Nanobody edits against a T9SS type A sorting domain-containing protein

The target is a T9SS type A sorting domain-containing protein from Nitrosopumilales, possibly a single domain of it.

Target sequence: MRSRSAVIEAQFDNDKLILSGAVYKTLSFSEDLFIDIFDQRGNLVNEVALKDGASGHFSKVISQPFSPGVYVAQLEYHDLIVTDFFSVN

Starting nanobody, numbered sequentially along the chain: QVQLQESGGGLVQAGGSLRLSCAASGTIFVPAISGWYRQAPGKEREFVAAISWRGRTNYADSVKGRFTISRDNAKNTVYLQMNSLKPEDTAVYYCAVLAPDFTRRGLKEYWGQGTQVTVSS

Modelled complex:
């Protein structure tokens, strides 16, 4: 039994990564919030800043090149950790 | 797939120190949370300490100020430095990791087999 205080979804389509989701707490401009992207060997390949305000919803499109493989997007905010995965062909 | 190997347990006099290590092997990518739990005979397993990938730490009240959790990402190893040990710290200590599993959304829980710590008077 655990609080669902956030969700993240990662989708790779047409050479773009679409990151979307919500943090169910109000964010402030002064808080650093990031989505970290790891390859299947555990290397950090990108860190995406989230700056969206009081609603806590976000949507980001990332156009950087990704080598083929499987990746994880991880959001950590305070004691909150959520993940999703995506594949690049 | 992921295997956790604890080491560093043993017998120590009260007031002494031990450093536990938990080395991860296999397909661990990035542990979201790594931690230590302990179980004394006749008691339930209890939380000791945890550290997140970004470095946020948490401790049980009974160990605050005496135990320190840390992580070496290059070695995929988590440590528990235990100082000022007391007889009531006697337990089997278990390493635990929550990590993404690349086949599904969310975190999967992995446990080591435990290492005995015995603190004598």
């Amino acid at each position: 039994m655990r609080s669902r205080s956030a969700v993240i979804e990662a989708q790779f389509d047409n050479d773009k990564l679409i990151l979307s989701g919500a943090v169910y707490k109000t964010l402030s401009f002064s808080e650093d919030l990031f989505i970290d992207i790891f390859d299947q060997r555990g290397n950090l390949v990108n860190e995406v800043a989230l700056k969206d305000g009081a609603s806590g919803h976000f949507s980001k499109v990332i156009s950087q090149p990704f080598s083929p493989g499987v990746y994880v997007a991880q959001l950590e905010y305070h004691d909150l950790i959520v993940t999703d995965f995506f594949s690049v062909n | 797939q992921v295997q956790l190997q604890e080491s560093g347990g043993g017998l120590v006099q009260a007031g002494g120190s031990l450093r536990l290590s938990c080395a991860a092997s296999g397909t661990i990518f990035v542990p979201a949370i790594s931690g230590w739990y302990r179980q004394a005979p006749g008691k339930e397993r209890e939380f000791v300490a945890a550290i997140s990938w970004r470095g946020r730490t948490n401790y049980a009240d009974s160990v605050k100020g005496r135990f320190t959790i840390s992580r070496d990402n290059a070695k995929n190893t988590v440590y528990l430095q235990m100082n000022s040990l007391k007889p009531e710290d006697t337990a089997v200590y278990y390493c635990a990791v929550l990590a993404p599993d690349f086949t599904r959304r969310g975190l999967k829980e992995y446990w080591g087999q435990g290492t005995q710590v015995t603190v004598s008077s």

All structures, and all verdicts on whether binding rises, falls or holds, are computed rather than measured.

1. Q: In the binder's CDR1, Phe29 grazes target Gly42, while Val30 rests against target Phe38 and Gly42. Say we introduce p.Phe29Leu and p.Val30Ala. Is the prediction a gain, a loss or no real change in binding? A: A loss. The variant cannot be placed reliably on the target. Both side chains shrink, which may leave the surface around Phe38 less well covered, but their effects cannot be separated. The starting design remains the reference, the best design so far.

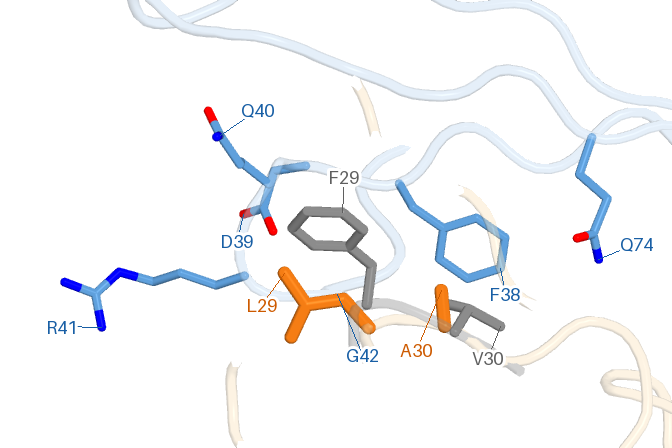
Binder edits p.Phe29Leu and p.Val30Ala near target Phe38 and Gly42, with old side chains gray, new ones orange and target residues blue. Dashes in these pictures mark polar contacts in a single prediction; some don't hold up in repeat predictions, and the text doesn't count them.

2. Q: Binder Trp53 in CDR2 lies against target Asp36 and Phe38, and Arg104 in CDR3 brushes target Phe85. Assess whether p.Trp53Leu with p.Arg104Phe damages predicted binding. A: It does; binding suffers, and the model finds no convincing placement. Leucine may be a poor substitute for the broad tryptophan ring, although the charge removed at binder position 104 could also matter.

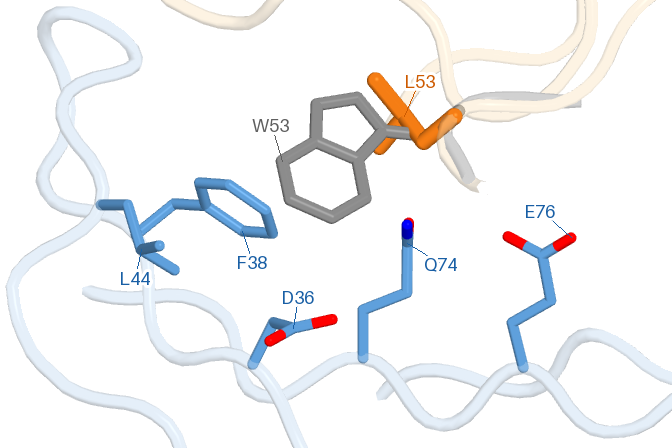
Edit p.Trp53Leu, laid onto the reference pose, near target Asp36 and Phe38.

3. Q: Binder Ala32 in CDR1 touches target Ile81, and Arg56 in CDR2 touches target His78. Good or bad for predicted binding: p.Ala32Leu with p.Arg56Tyr? A: Good. Leu32 now meets target Gln74, and Tyr56 lies against both His78 and Asp79 in a target loop. Binder Arg105 also gains contact with target Val70, while binder Leu107 loosens from target Thr83. A longer aliphatic chain and a flat ring plausibly cover more surface, though neither can be credited alone. Both edits are carried into the new reference.

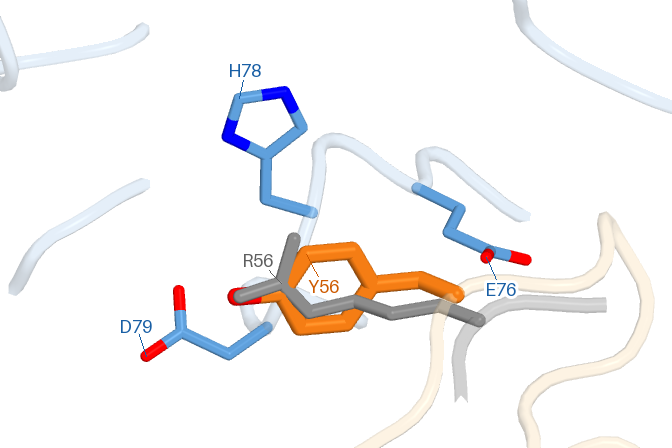
Edit p.Arg56Tyr beside target Glu76, His78 and Asp79.

4. Q: Binder Leu107 in CDR3 makes only glancing contact with target Thr83 and Phe85. Is this binder improved by p.Leu107Ser? A: It appears not; predicted binding worsens. Ser107 has no lasting contact with the target, and binder Arg105 leaves target Val70. Even a lightly engaged leucine may shield the target strand or support its own loop in a way that small, polar serine cannot.

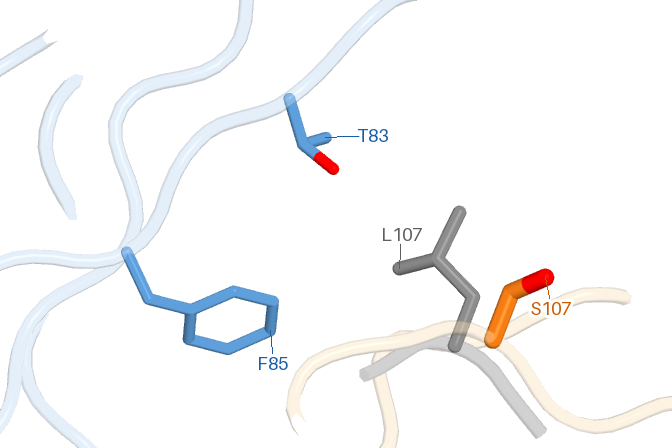
Edit p.Leu107Ser beside target Thr83 and Phe85.

5. Q: Binder Pro100 in CDR3 sits on target Val72 and Phe85. Would you expect p.Pro100Glu to help this binder engage the target? A: No, it is predicted to hinder engagement severely, and no dependable bound arrangement emerges. Proline offers a compact nonpolar ring and restricts the backbone. Glutamate probably sacrifices both advantages while bringing a charge to a hydrophobic patch.

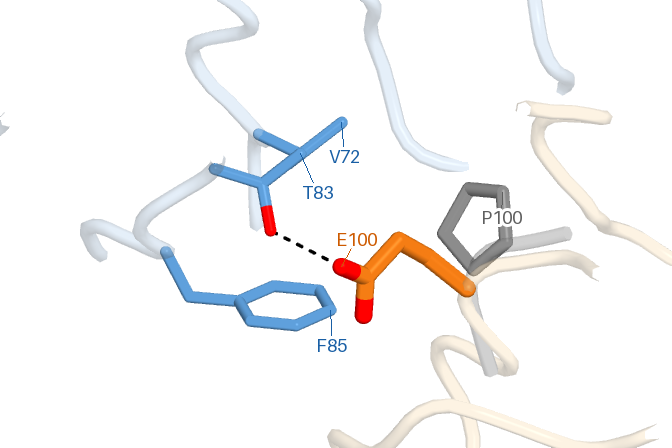
Edit p.Pro100Glu near target Val72, Thr83 and Phe85.

6. Q: In the binder's CDR1, Val30 contacts target Phe38 and Gly42, and Leu32 contacts target Gln74. Is the variant with p.Val30Ser and p.Leu32Val worth pursuing for binding? A: No, it is predicted to bind much worse. Ser30 keeps only Phe38, and Val32 touches target Ile81 instead of Gln74. Binder Tyr56 also loses target Asp79, and binder Arg105 loses target Val70. Together, the smaller side chains may change how the whole binder sits.

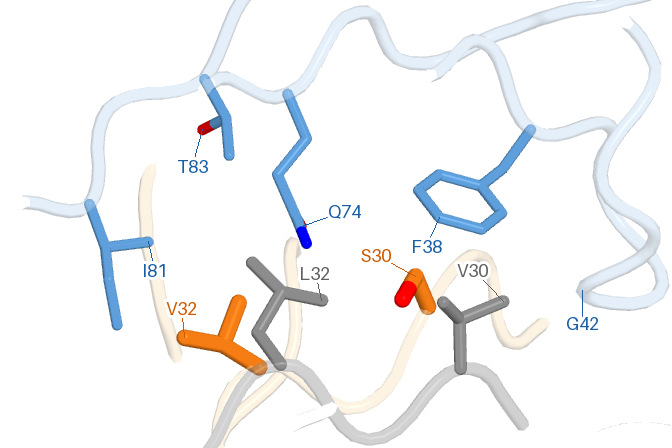
Edits p.Val30Ser and p.Leu32Val near target Phe38, Gly42, Gln74 and Ile81.

7. Q: Binder Leu32 leans on target Gln74, and Ser52 in CDR2 hydrogen-bonds to target Glu76. Say we make p.Leu32Arg and p.Ser52Asn. Gain, loss or no real change in predicted binding? A: A large loss, with the binder's position left uncertain. Arginine adds length and charge, and asparagine, though able to hydrogen-bond, needs more room than serine. Either could disrupt the fit.

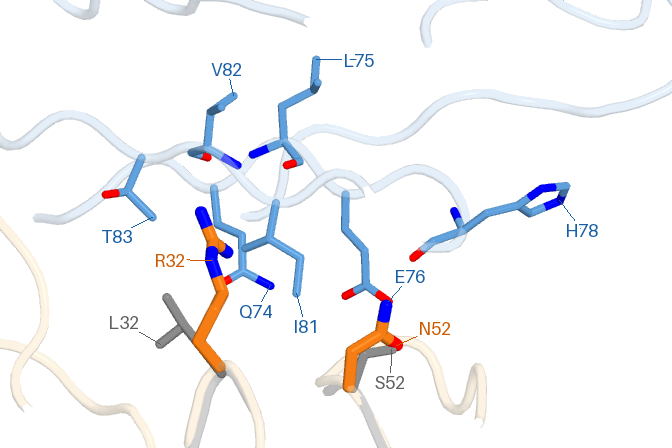
Edits p.Leu32Arg and p.Ser52Asn, laid onto the reference pose, near target Gln74, Glu76 and Ile81.

8. Q: Binder Val30 nestles against target Phe38 and Gly42. Assess whether p.Val30Ile damages predicted binding. A: It doesn't; binding is essentially stable. Ile30 touches the same target residues. Both side chains are branched and hydrophobic, and the extra carbon seems to be accommodated without adding anything useful. The reference keeps valine.

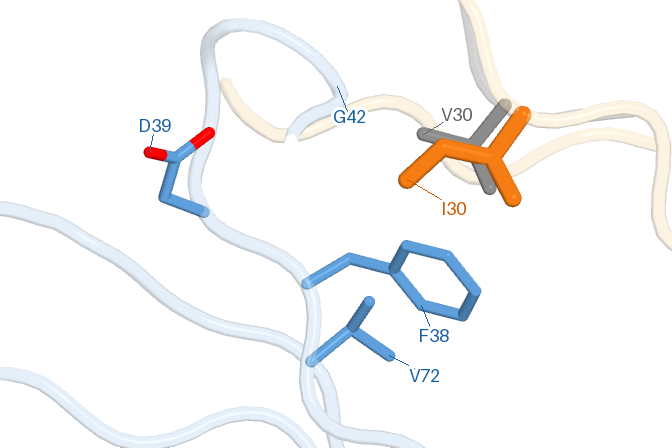
Edit p.Val30Ile beside target Phe38 and Gly42.

9. Q: Binder Arg54 in CDR2 forms salt bridges with target Asp36 and Glu47, lies against Phe34 and Glu76, and shares a backbone hydrogen bond with Glu76. Binder Tyr56 covers target His78 and Asp79. Good or bad for predicted binding: p.Arg54Tyr with p.Tyr56His? A: Very bad. The model yields no trustworthy complex. Neutral tyrosine cannot replace arginine's salt bridges in this acidic region, which is a likely cause, but the smaller ring at binder position 56 may contribute.

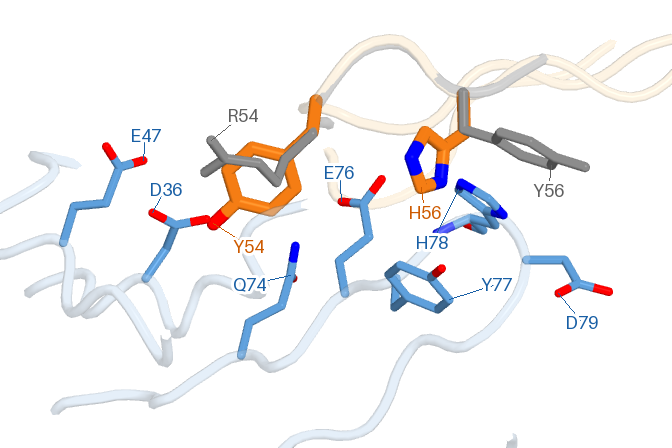
Edits p.Arg54Tyr and p.Tyr56His, laid onto the reference pose, near target Asp36, Glu47, Glu76, His78 and Asp79.

10. Q: Binder Pro100 rests on target Val72 and Phe85. Is this binder improved by p.Pro100Arg? A: It appears not; predicted binding worsens sharply, and the binder has no well-defined placement. A positive charge fares badly here just as a negative one does. That suggests the position depends on proline's compact, nonpolar shape or its hold on the loop.

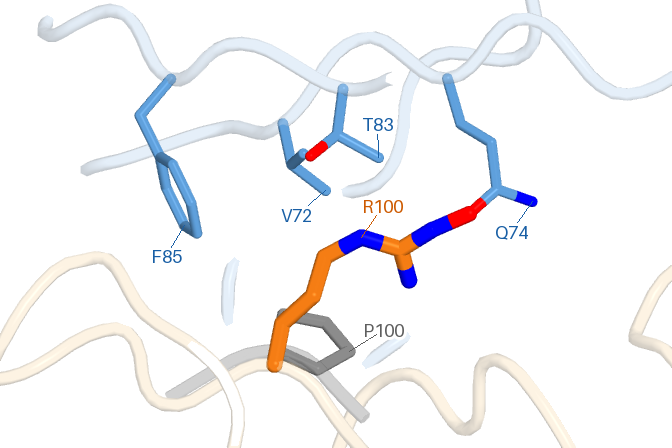
Edit p.Pro100Arg near target Val72, Gln74 and Phe85.

11. Q: Binder Phe102 in CDR3 fits among target Asp39, Gln40, Val70, Tyr71, Val72 and Phe85. Would you expect p.Phe102Ile to help engagement? A: No, it should hinder engagement greatly, and the predicted complex becomes unreliable. Isoleucine is also hydrophobic, so greasiness alone is apparently insufficient. Its shorter, branched side chain probably cannot span the site as the flat ring does.

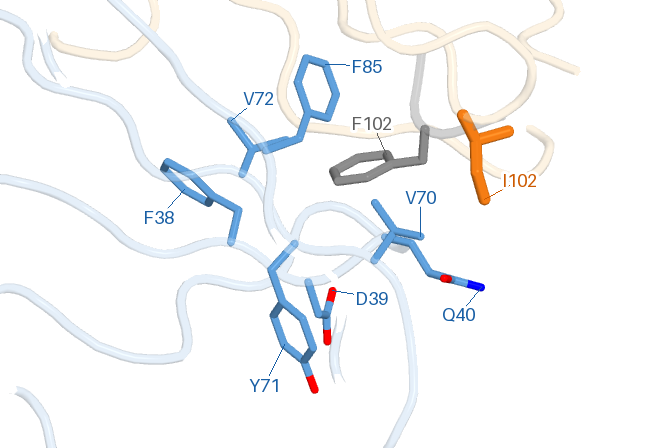
Edit p.Phe102Ile among target Asp39, Gln40, Val70, Tyr71, Val72 and Phe85.

12. Q: Binder Tyr56 lies on target His78 and Asp79, while Phe102 occupies the site running from target Asp39 and Gln40 to Phe85. Is the variant with p.Tyr56Ser and p.Phe102Tyr worth pursuing? A: No, its predicted binding is far worse. Ser56 only skims target Glu76 and His78. Tyr102 keeps the phenylalanine's contacts and adds a hydrogen bond to the backbone of target Asp39. The lost ring at binder position 56 is thus the more visible problem, but a cost of burying the new hydroxyl cannot be excluded.

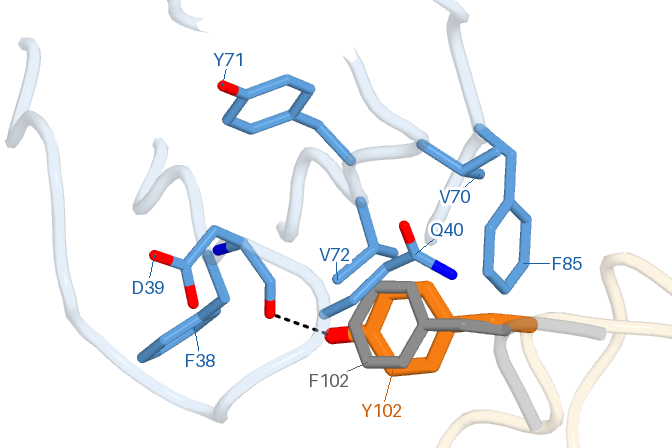
Edit p.Phe102Tyr among target Asp39, Gln40, Val70, Tyr71, Val72 and Phe85.

13. Q: Binder Phe102 fills its site around target Val70 and Val72, and Leu107 lightly touches target Thr83 and Phe85. Say we combine p.Phe102Ile with p.Leu107Tyr. Gain, loss or no real change in predicted binding? A: A large loss. Tyr107 presses against Thr83 and hydrogen-bonds to it, but Ile102 retains only target Phe85, and binder Arg105 loses target Val70. Since p.Phe102Ile is very damaging alone, it could account for this result, leaving the value of Tyr107 unknown.

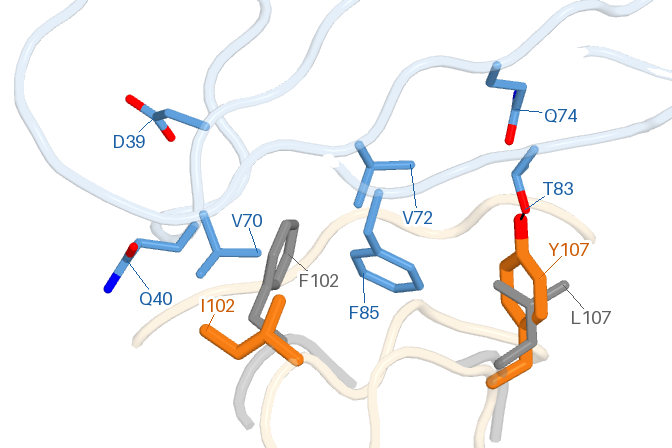
Edits p.Phe102Ile and p.Leu107Tyr near target Val70, Val72, Thr83 and Phe85.

14. Q: Binder Ser52 makes a hydrogen bond with target Glu76. Assess whether p.Ser52Ile damages predicted binding. A: It does; binding suffers badly, and the model cannot settle on a placement. Isoleucine removes the hydroxyl and sets nonpolar bulk beside a carboxylate. Crowding, the missing hydrogen bond or both could be responsible.

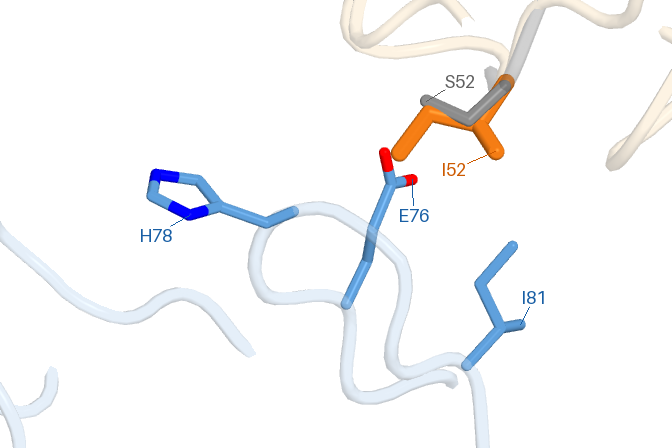
Edit p.Ser52Ile, laid onto the reference pose, near target Glu76, His78 and Ile81.

15. Q: Binder Gly106 in CDR3 just brushes target Phe85. Good or bad for predicted binding: p.Gly106Ser? A: Good. Ser106 has the same faint contact with Phe85, so its contacts do not explain the gain. Serine allows fewer backbone shapes than glycine and might steady the loop. The edit joins Leu32 and Tyr56 in the new reference.

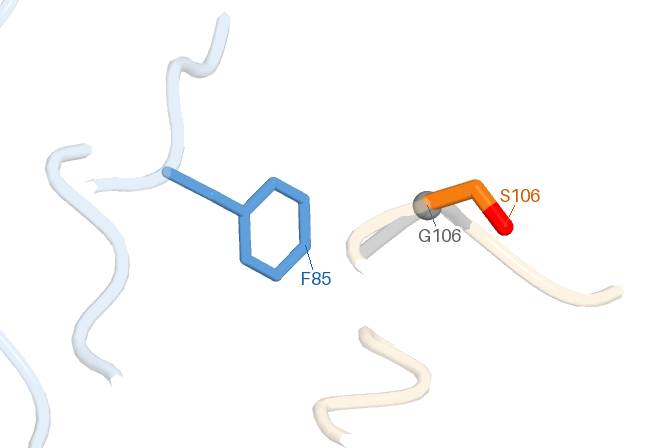
Edit p.Gly106Ser beside target Phe85.

16. Q: Binder Leu32 meets target Gln74, and Phe102 contacts target Asp39, Gln40, Val70, Tyr71, Val72 and Phe85. Is this binder improved by p.Leu32Met with p.Phe102Ile? A: It appears not; predicted binding falls steeply. Met32 still reaches Gln74, whereas Ile102 holds only Gln40 and Val70. Isoleucine again seems to underfill the site, so this variant says little about methionine.

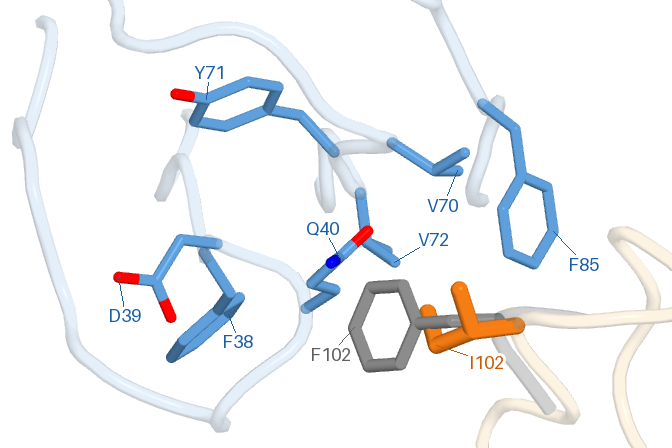
Edit p.Phe102Ile near target Gln40, Val70, Val72 and Phe85.

17. Q: Binder Leu32 sits against target Gln74, and Ser52 hydrogen-bonds to target Glu76. Would you expect p.Leu32Tyr with p.Ser52Gly to help engagement? A: No, it is predicted to hinder engagement. Tyr32 finds no stable target contact, and Gly52 only grazes Glu76. Binder Trp53 gains a backbone hydrogen bond with Glu76, but binder Val30 loses target Phe38 and Gly42, and binder Pro100 loses target Val72. The bulky ring, the missing hydroxyl or both may shift the binder.

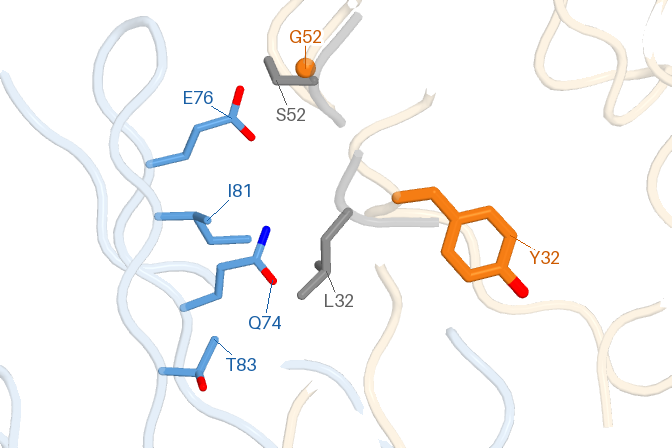
Edits p.Leu32Tyr and p.Ser52Gly near target Gln74, Glu76 and Ile81.

18. Q: Binder Trp53 rests on target Phe38, and Pro100 on target Val72 and Phe85. Is the variant with p.Trp53Gln and p.Pro100Phe worth pursuing? A: No, it is predicted to bind far worse, with no credible bound arrangement. Glutamine gives up aromatic packing, while phenylalanine adds bulk and frees the backbone that proline restrained. The blame cannot be divided between them.

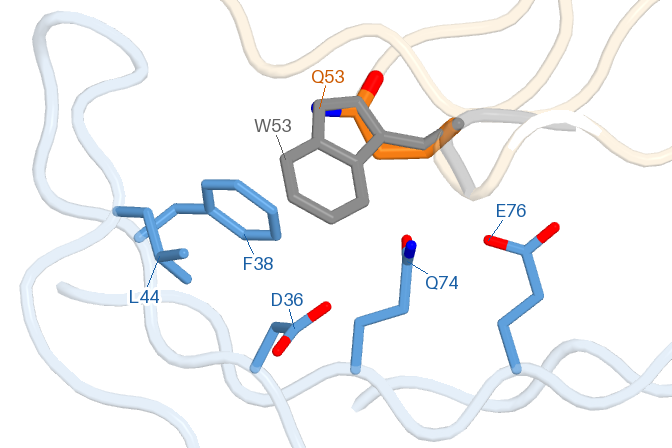
Edit p.Trp53Gln, laid onto the reference pose, near target Asp36 and Phe38.

The best design overall is variant 15, carrying p.Ala32Leu, p.Arg56Tyr and p.Gly106Ser. It is predicted to bind far better than the starting nanobody, and its modelled interface is moderately confident.

Final sequence: QVQLQESGGGLVQAGGSLRLSCAASGTIFVPLISGWYRQAPGKEREFVAAISWRGYTNYADSVKGRFTISRDNAKNTVYLQMNSLKPEDTAVYYCAVLAPDFTRRSLKEYWGQGTQVTVSS

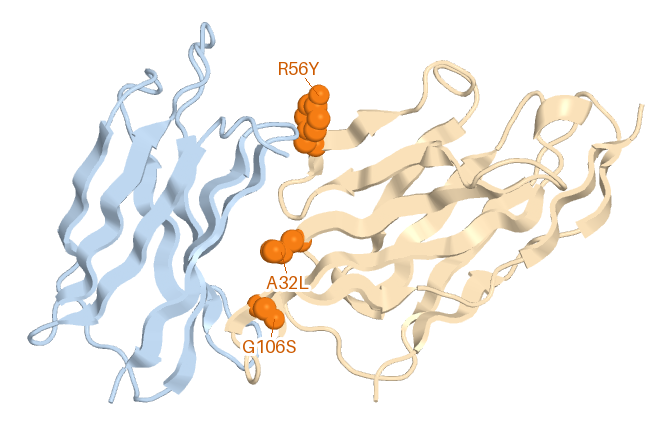
The final complex, with the target pale blue, the binder pale orange and side chains that differ from the start as orange spheres.

On the target's hydrophobic patch around Val70, Val72 and Phe85, the predictions favor phenylalanine at binder position 102 and proline at 100. Nearby, they favor serine over glycine at 106 and leucine over serine at 107, by target Thr83. Binder Arg105, never edited, ends up against target Phe85 and hydrogen-bonded to target Ser87.

At the target's acidic region, they favor a small hydrogen-bonding serine at binder position 52 for Glu76, and arginine at 54 for Asp36 and Glu47. Target Phe38 suits valine or isoleucine at binder position 30 and tryptophan at 53. Binder Leu32 meets target Gln74, the unedited Ile33 covers target Ile81, and Tyr56 covers target His78 and Asp79. The preferences at binder positions 32, 53, 54 and 56 are less certain because they rest on paired edits.

The predictions argue most clearly against a charge at binder position 100, isoleucine at 52 or 102, and serine at 107. They also discourage counting on a new hydrogen bond to make up for packing lost elsewhere.